Antibody recognition of a helical site on a DUF3077 protein

The target was a DUF3077 domain-containing protein from Sphingomonadaceae, and the sequence used may represent one domain of it. Its site lay on helices and mixed aliphatic and aromatic side chains with histidines and charges of both signs.

Target sequence: MMDLNDEQYHRLQHAIALTRESLAIAAELGDDLSAFQLKHALHSLHYISELARLIHQKCPEGLAGVA

Starting antibody Fv: VH: QVQLQESGPGLVKPSETLSLTCTVSGGSVSSIGSYNGWIRQPPGKGLEWIGSIFFSGSTYYNPSLKSRVTISVDTSKNQFSLKMNSMTAADTAVYYCARGEVGPTENGGFLFTPDGGYWGQGTLVTVSS VL: QSALTQPPSVSGAPGQRVAISCTGSSADIGDEDFVHWYQQLPRTAPKLLIYGDSERPSGVPDRFSGSQSGTSASLVITGLQPEDEADYFCQSSSFSRGLRVFGTGTKVTVL

Here is the predicted structure of the unmutated complex.
């Protein structure tokens, strides 16, 4: 999961952007339940993004090259 | 159980650089999902976030302090540090190291605690000639 | 970076309910932000009281509760007790932006 190629990393950033937009809409509509769940999803995706960044820094070719 | 302990000088001369270190015990300074940072409190006043360093190595700083602050990690000593340049009397404060954690829970949820989930005891830094 | 606005003080008799507001601009406290609350007893380090808007750490009694709506958050203390006399700070934080903003602090007095 944490070993992402460039295309997968780009798709993750796109998913983050879509989730952020969905959160803004839910908040605008006053849908507190959806806003709460989307806020958690957004932060979960950022966690995965940070983990992918760490793996890339330590192993640029991904986990396939990790001892 | 994670514990934090600040160390460093209690007195700094104006224009000099403050250097503080926080030693982490009961856990790793760089464990996945951890982030560590510094918060200060001038005597009798409120709390001010200085900056944080994430487990990925990403750093984030209070925009008002960013030009003179550096936070770093030494994994071999299980420590993280604060350097703050160009100290003035306005920087006199109690300085706290603090740590937060983020990641999945046992029941499939997701936890995000703030940098202030764990606090050091604080160390008073006085800026005086 | 501006601070979140809190009332300077609130007070109540033992057993009563008090509420502390925490407000700011959408840039400082908004849709993506979690709000956390800290209790600070005199001459001690702050202690985490509420995190993630409404979650209580182990050991924090259920008479403390938190909520967020829009650019506002609230800490409510029911069944006010003498040991609740302390300073209370809110904090907004966003993992995605990495920013943290503290509130100005509220002194709770138990009458």
């Amino acid at each position: 999961m944490m070993d992402l190629n460039d295309e997968q990393y780009h798709r993750l950033q796109h998913a983050i952007a879509l989730t952020r937009e969905s959160l803004a809409i839910a908040a605008e509509l006053g849908d507190d339940l959806s806003a709460f769940q989307l806020k958690h999803a957004l932060h979960s995706l950022h966690y995965i993004s940070e983990l992918a960044r760490l793996i890339h820094q330590k192993c640029p070719e991904g986990l396939a090259g990790v001892a | 159980q994670v514990q934090l302990q600040e160390s460093g000088p209690g007195l700094v001369k104006p224009s000099e650089t403050l250097s503080l270190t926080c030693t982490v015990s009961g856990g790793s300074v760089s464990s996945i999902g951890s982030y560590n940072g510094w918060i200060r409190q001038p005597p009798g006043k409120g709390l001010e976030w200085i900056g944080s360093i994430f487990f990925s190595g990403s750093t984030y700083y209070n925009p008002s302090l960013k030009s003179r602050v550096t936070i770093s990690v030494d994994t071999s000593k299980n420590q993280f540090s604060l350097k703050m340049n160009s100290m003035t009397a306005a920087d006199t404060a109690v300085y706290y190291c603090a740590r937060g954690e983020v990641g999945p829970t046992e029941n499939g949820g997701f936890l995000f605690t703030p940098d202030g989930g764990y606090w050091g005891q604080g160390t008073l830094v006085t800026v005086s000639s | 970076q501006s601070a979140l606005t809190q009332p300077p003080s609130v007070s109540g008799a033992p057993g009563q309910r008090v509420a502390i507001s925490c407000t700011g601009s959408s840039a400082d406290i908004g849709d993506e932000d979690f709000v956390h609350w800290y209790q600070q007893l005199p001459r001690t380090a702050p202690k985490l009281l509420i995190y993630g808007d409404s979650e209580r750490p182990s050991g924090v009694p259920d008479r403390f509760s938190g909520s967020q709506s829009g650019t506002s958050a609230s800490l409510v203390i029911t069944g006010l007790q003498p040991e609740d006399e302390a300073d209370y700070f809110c904090q907004s934080s966003s993992f995605s932006r990495g920013l943290r903003v503290f509130g100005t602090g509220t002194k709770v007095t138990v009458l």

Numbering is sequential along each chain. Antibody residues are marked heavy or light, and all others belong to the target. Nothing was tested at the bench: the structures and the changes in binding were all computed.

At the start, the heavy chain covered the region around Tyr47, Glu50 and Leu51, while the light chain spanned Arg20, Leu23 and the stretch from Lys39 to Glu50. Each variant was built on the best design so far, the incumbent, and compared with it.

1. Heavy Phe110Leu with light Asp33Asn and Phe34Asn ranked far lower than the starting design. In CDR-H3, heavy Phe110 had rested against His43, Ser44 and Tyr47. In CDR-L1, light Asp33 had made a backbone hydrogen bond to Lys39, and light Phe34 had covered Lys39, His40 and His43. The variant could not be placed reliably, so its contacts were unknown, but removing aromatic rings from beside His43 was a plausible cost.

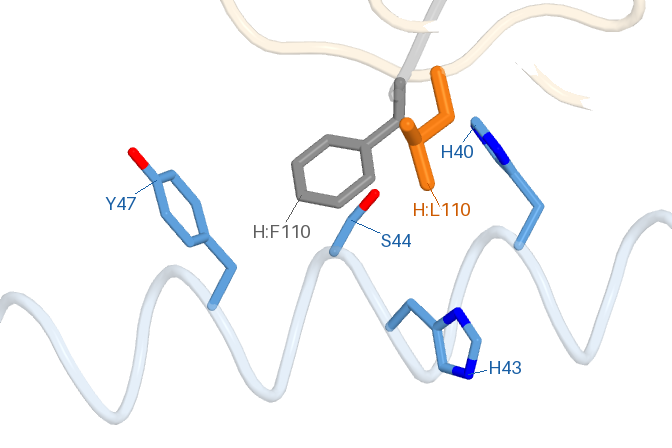
Heavy Phe110Leu beside His40, His43, Ser44 and Tyr47, with the old side chain gray, the new one orange and target residues blue. Throughout, dashed lines are the polar contacts of just the one model drawn; a bond that most other predictions lack is treated as absent in the text.

2. Predicted affinity was much lower with heavy Phe55Leu, Tyr60Leu and Pro104Gly plus light Ser96Met. Heavy Phe55, in CDR-H2, had lain across Tyr47, Glu50, Leu51 and Leu54, while heavy Tyr60 only grazed Glu50. Heavy Pro104 had met Tyr47, and light Ser96 had met His46. No dependable binding geometry emerged. Leucine may have covered the hydrophobic patch less fully, and glycine may have loosened CDR-H3.

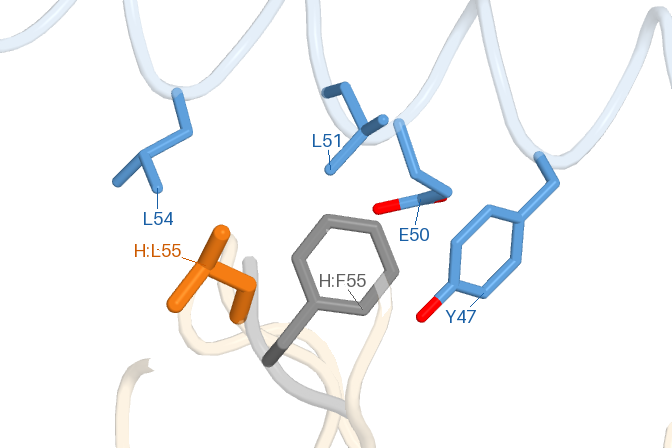
Heavy Phe55Leu with Tyr47, Glu50, Leu51 and Leu54.

3. A variant carrying heavy Val102Ile and light Phe34Ser and Phe95Val scored far below the incumbent. Heavy Val102 had touched Tyr47. Light Phe95, in CDR-L3, had contacted His43, His46, Tyr47 and Glu50, with a backbone hydrogen bond to His43. The complex was again unresolved, perhaps because serine and valine could not replace the broad faces that the light-chain rings offered the histidines.

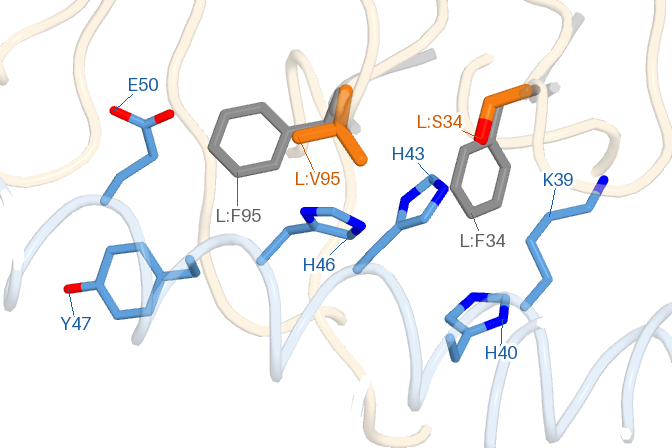
Light Phe95Val and Phe34Ser near Lys39, His40, His43, His46, Tyr47 and Glu50.

4. Heavy Tyr60Arg and Phe110Tyr with light Glu32Gln were expected to reduce affinity sharply. Light Glu32 had formed a salt bridge with Arg20, leaned on Leu42 and made a backbone hydrogen bond to His43. Glutamine kept the shape but removed the charge, while tyrosine added a hydroxyl to the heavy ring near Tyr47. With the variant's placement uncertain, neither these changes nor the arginine could be singled out.

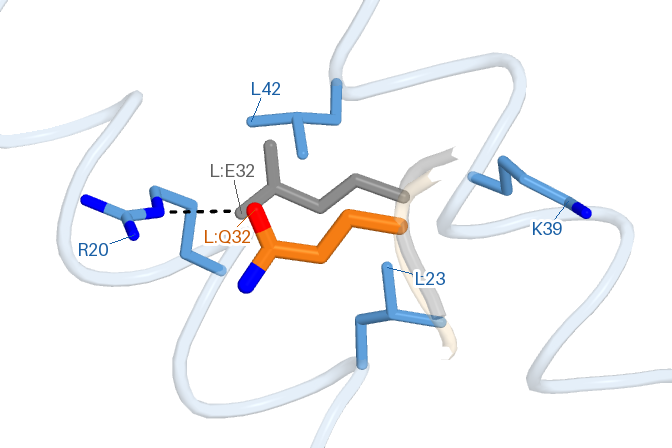
Light Glu32Gln with Arg20, Leu23, Lys39 and Leu42.

5. Predicted binding was improved by heavy Ser58Arg, Thr105Val and Thr113Ile with light Asp31Pro, and this variant became the incumbent. Heavy Ser58 had hydrogen-bonded to Glu50 and Arg53. Arginine lay along both and formed a salt bridge with Glu50, although it brought like charge near Arg53. Light Pro31 kept the contacts with Leu23 and Ala27, a nonpolar surface probably better suited to proline than to aspartate, and light Glu32 gained contact with Leu23. Heavy 105 and 113 had no lasting target contact before or after. The credit belonged to the set.

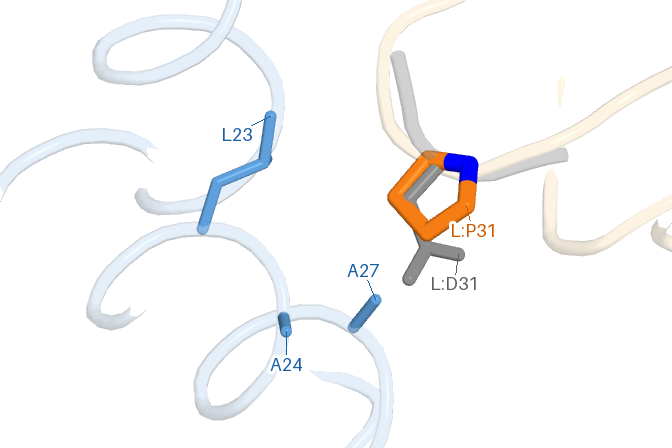
Light Asp31Pro beside Leu23, Ala24 and Ala27.

6. Heavy Tyr35Asn, Val102Pro and Phe112Leu together ranked higher and were carried forward. Heavy Phe112 had rested on His40 and His43, whereas leucine met His43 and Tyr47 and made a backbone hydrogen bond to His43. Heavy Leu111 also reached His43. In exchange, heavy 102 and Pro104 left Tyr47, heavy Phe110 left Ser44, and light Glu32 left Leu23. Heavy 35 made no persistent contact in either form. The pattern suggested that CDR-H3 had settled more favorably around His43.

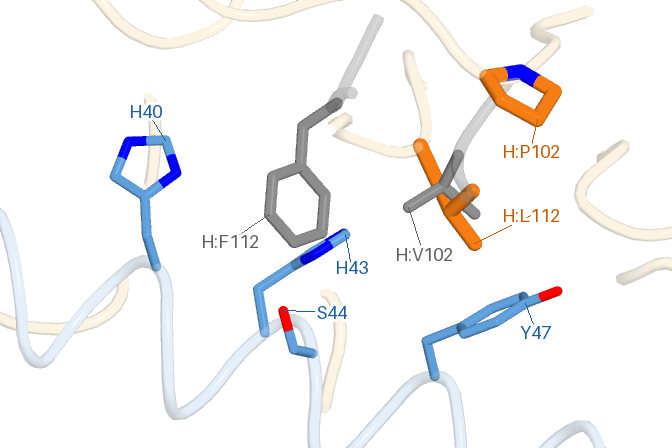
Heavy Phe112Leu and Val102Pro with His40, His43, Ser44 and Tyr47.

7. With heavy Phe55Ile and light Phe34Gln and Asp53Tyr, predicted binding was greatly reduced. The mutations removed the heavy ring over Tyr47, Leu51 and Leu54, the light ring over Lys39, His40 and His43, and the CDR-L2 carboxylate that paired with Lys39. No trustworthy arrangement was obtained, and any of these losses could have contributed.

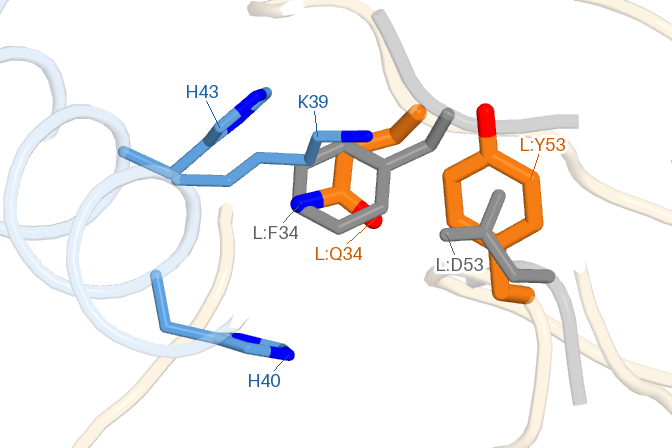
Light Phe34Gln and Asp53Tyr near Lys39, His40 and His43.

8. Light Pro31Ile and Asp53Glu left predicted binding essentially unchanged, so the incumbent stayed. Isoleucine retained Leu23 and exchanged Ala27 for Ala24. Glutamate preserved the salt bridge with Lys39 and reached Phe36, but the hydrogen bond from light framework Gln68 to Lys39 disappeared. Both positions appeared to tolerate replacements of similar character, although opposing effects could have cancelled.

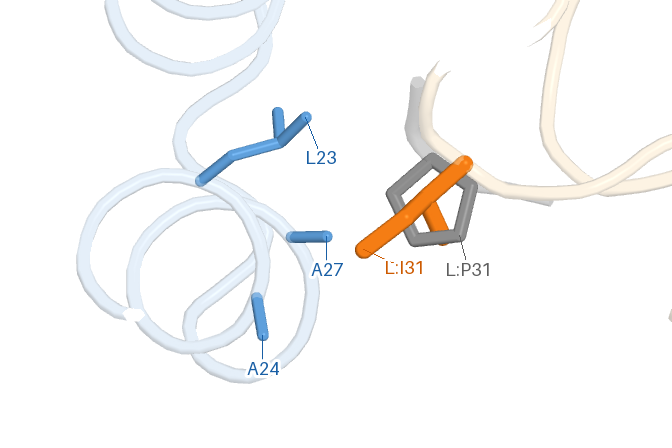
Light Pro31Ile beside Leu23, Ala24 and Ala27.

9. The pair light Asp33Leu and Phe34Ala ranked far lower. The aspartate had bonded to Lys39 through the backbone, which leucine could in principle also do, whereas alanine could not supply the ring's coverage of Lys39, His40 and His43. The model found no convincing complex, as with every earlier loss of this ring, though that loss never came alone.

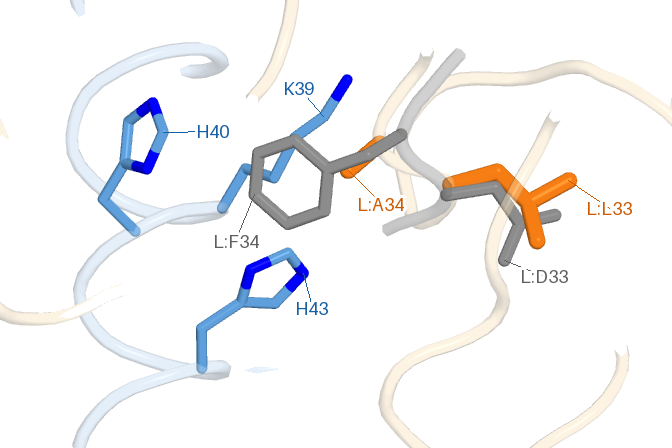
Light Phe34Ala and Asp33Leu with Lys39, His40 and His43.

10. Predicted affinity was higher with heavy Thr59Ile and light Ser96Leu, which gave a new incumbent. Light Ser96 had touched only His46, but leucine also reached Arg20 and Leu42. Light Phe95 gave up Tyr47 while gaining Leu42 and a backbone hydrogen bond to His46, and light Glu32 regained Leu23. Better nonpolar filling near Leu42 was the likeliest explanation. Heavy 59 made no steady contact in either form, although an indirect contribution remained possible.

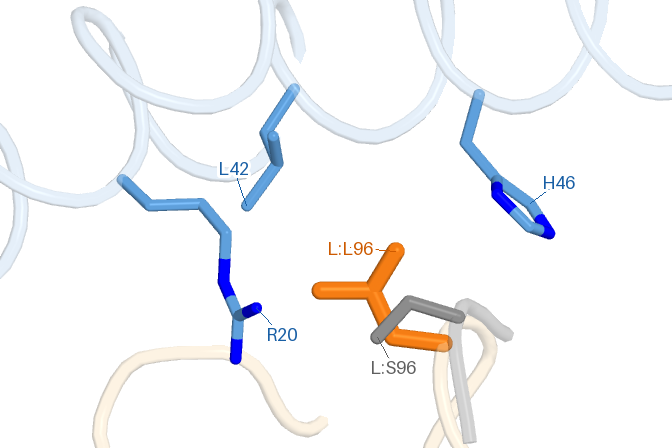
Light Ser96Leu with Arg20, Leu42 and His46.

11. Heavy Leu112Phe with light Glu32Thr scored below the incumbent. The restored phenylalanine kept the leucine's contacts with His43 and Tyr47, including the backbone hydrogen bond. Threonine, shorter and neutral, retained Leu23 but lost Leu42 and the salt bridge with Arg20. That loss probably outweighed a new hydrogen bond from heavy Ser56 to Arg53.

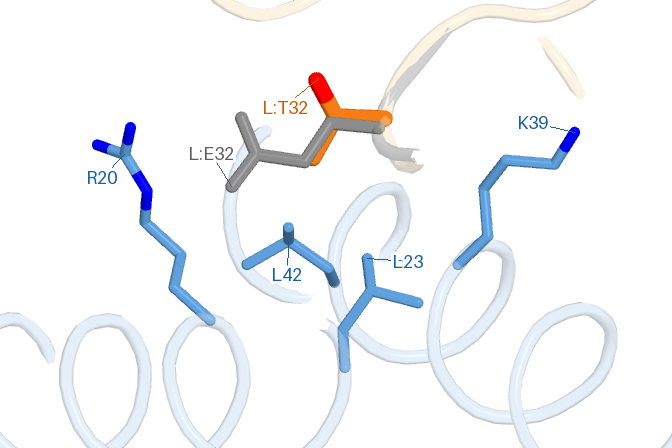
Light Glu32Thr with Arg20, Leu23, Lys39 and Leu42.

12. Light Asp33Phe, Gly52Gln and Phe95Arg were expected to reduce affinity severely. Light 33 kept its backbone bond to Lys39, and light 52 merely traded a glancing contact with Phe36 for one with His40. Light Arg95 retained His43 but lost Leu42 and His46, suggesting that a flexible cation fitted the ring's place poorly. Light Glu32 and Leu96 gained interactions with His43, but heavy Leu111 left it, heavy Leu112 lost its hydrogen bond there, and heavy Ile32 left Tyr47.

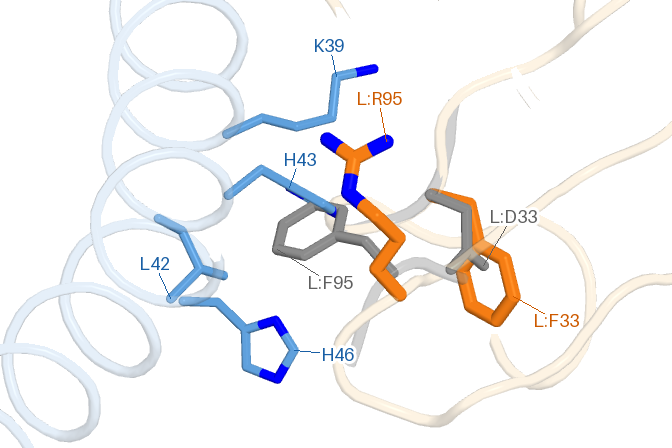
Light Phe95Arg and Asp33Phe near Lys39, Leu42, His43 and His46.

13. The combination of heavy Phe54Lys, Ser56Tyr, Leu111Tyr and Leu112Thr ranked far lower. Heavy 54 had no stable contact before or after, and heavy Tyr111 still met His43. Heavy Tyr56 kept the hydrogen bond to Glu50 but lost the backbone bond to Arg53, while heavy Thr112 kept its bond to His43 but lost Tyr47. Heavy Ile32 also left Tyr47 and Leu51, and heavy Arg58 no longer lay along Glu50. Thinner coverage of this largely hydrophobic end of the site may have been responsible.

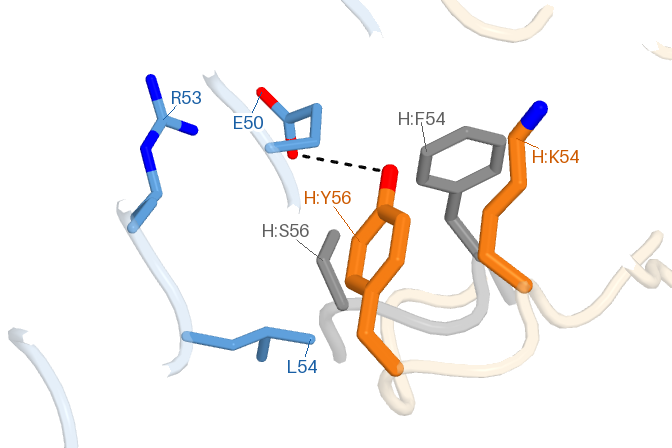
Heavy Ser56Tyr and Phe54Lys near Glu50, Arg53 and Leu54.

14. Predicted binding fell steeply with heavy Arg58Glu and Leu112Phe plus light Phe34Trp and Leu96Ala. Heavy Glu58 paired with Arg53 instead of Glu50, and light Trp34 preserved the phenylalanine's contacts. Light Ala96, however, lost Arg20, Leu42 and His46, and heavy Phe112 and Ile32 no longer met Tyr47. Backbone bonds from heavy Ser56 to Arg53 and light Phe95 to His46 also vanished. The new ion pair and added contact between light Glu32 and Arg20 apparently could not compensate.

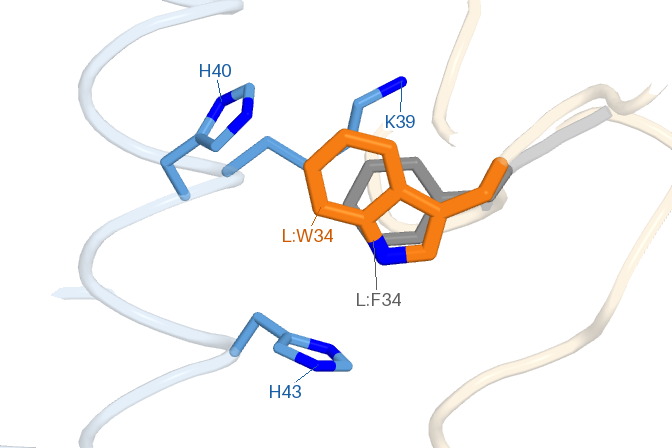
Light Phe34Trp with Lys39, His40 and His43.

15. Heavy Gly33Arg and Arg58Ala with light Asp53Glu scored far below the incumbent. Heavy 33 only brushed Tyr47 in either form, while heavy Ala58 lost the Glu50 salt bridge and all steady contact. Heavy Ile32 and Leu112 left Tyr47, and heavy Ser56 lost its backbone bond to Arg53. Light Glu53 paired with Lys39 and touched Phe36, as in variant 8, so the heavy mutations were the more likely cause.

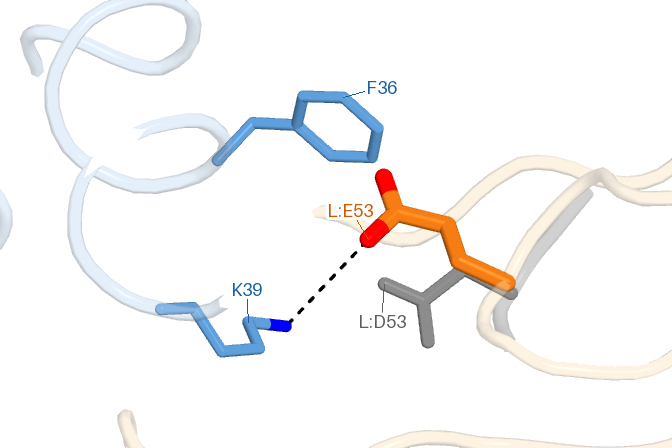
Light Asp53Glu with Phe36 and Lys39.

Variant 10 was the best design overall, ranking far higher than the start with a confidently modelled interface. It carried heavy Tyr35Asn, Ser58Arg, Thr59Ile, Val102Pro, Thr105Val, Phe112Leu and Thr113Ile, and light Asp31Pro and Ser96Leu.

Final antibody Fv: VH: QVQLQESGPGLVKPSETLSLTCTVSGGSVSSIGSNNGWIRQPPGKGLEWIGSIFFSGRIYYNPSLKSRVTISVDTSKNQFSLKMNSMTAADTAVYYCARGEPGPVENGGFLLIPDGGYWGQGTLVTVSS VL: QSALTQPPSVSGAPGQRVAISCTGSSADIGPEDFVHWYQQLPRTAPKLLIYGDSERPSGVPDRFSGSQSGTSASLVITGLQPEDEADYFCQSSSFLRGLRVFGTGTKVTVL

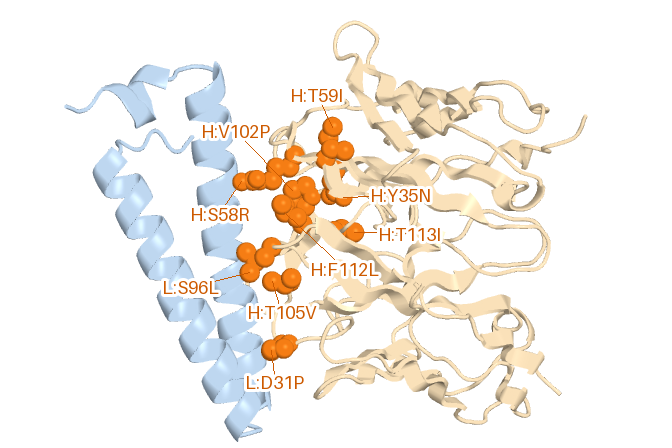
The final complex, with the target pale blue, the antibody pale orange and side chains that differ from the start as orange spheres.

Because mutations always came in groups, the preferences at single positions were inferences. The predictions favored aromatic rings at light 34 and 95 against the histidine-rich surface, and at heavy 55 and 110 against Tyr47. They favored aliphatic side chains at heavy 32 by Tyr47 and Leu51, heavy 111 and 112 by His43, and light 96 by Leu42, with proline or isoleucine at light 31 over Leu23. The preferred charges were glutamate at light 32 for Arg20, either acidic residue at light 53 for Lys39, and arginine at heavy 58 for Glu50. The changes to avoid were replacing these rings with smaller or polar side chains, removing the charge partners, shortening light Leu96, and loosening the heavy chain's coverage of Tyr47.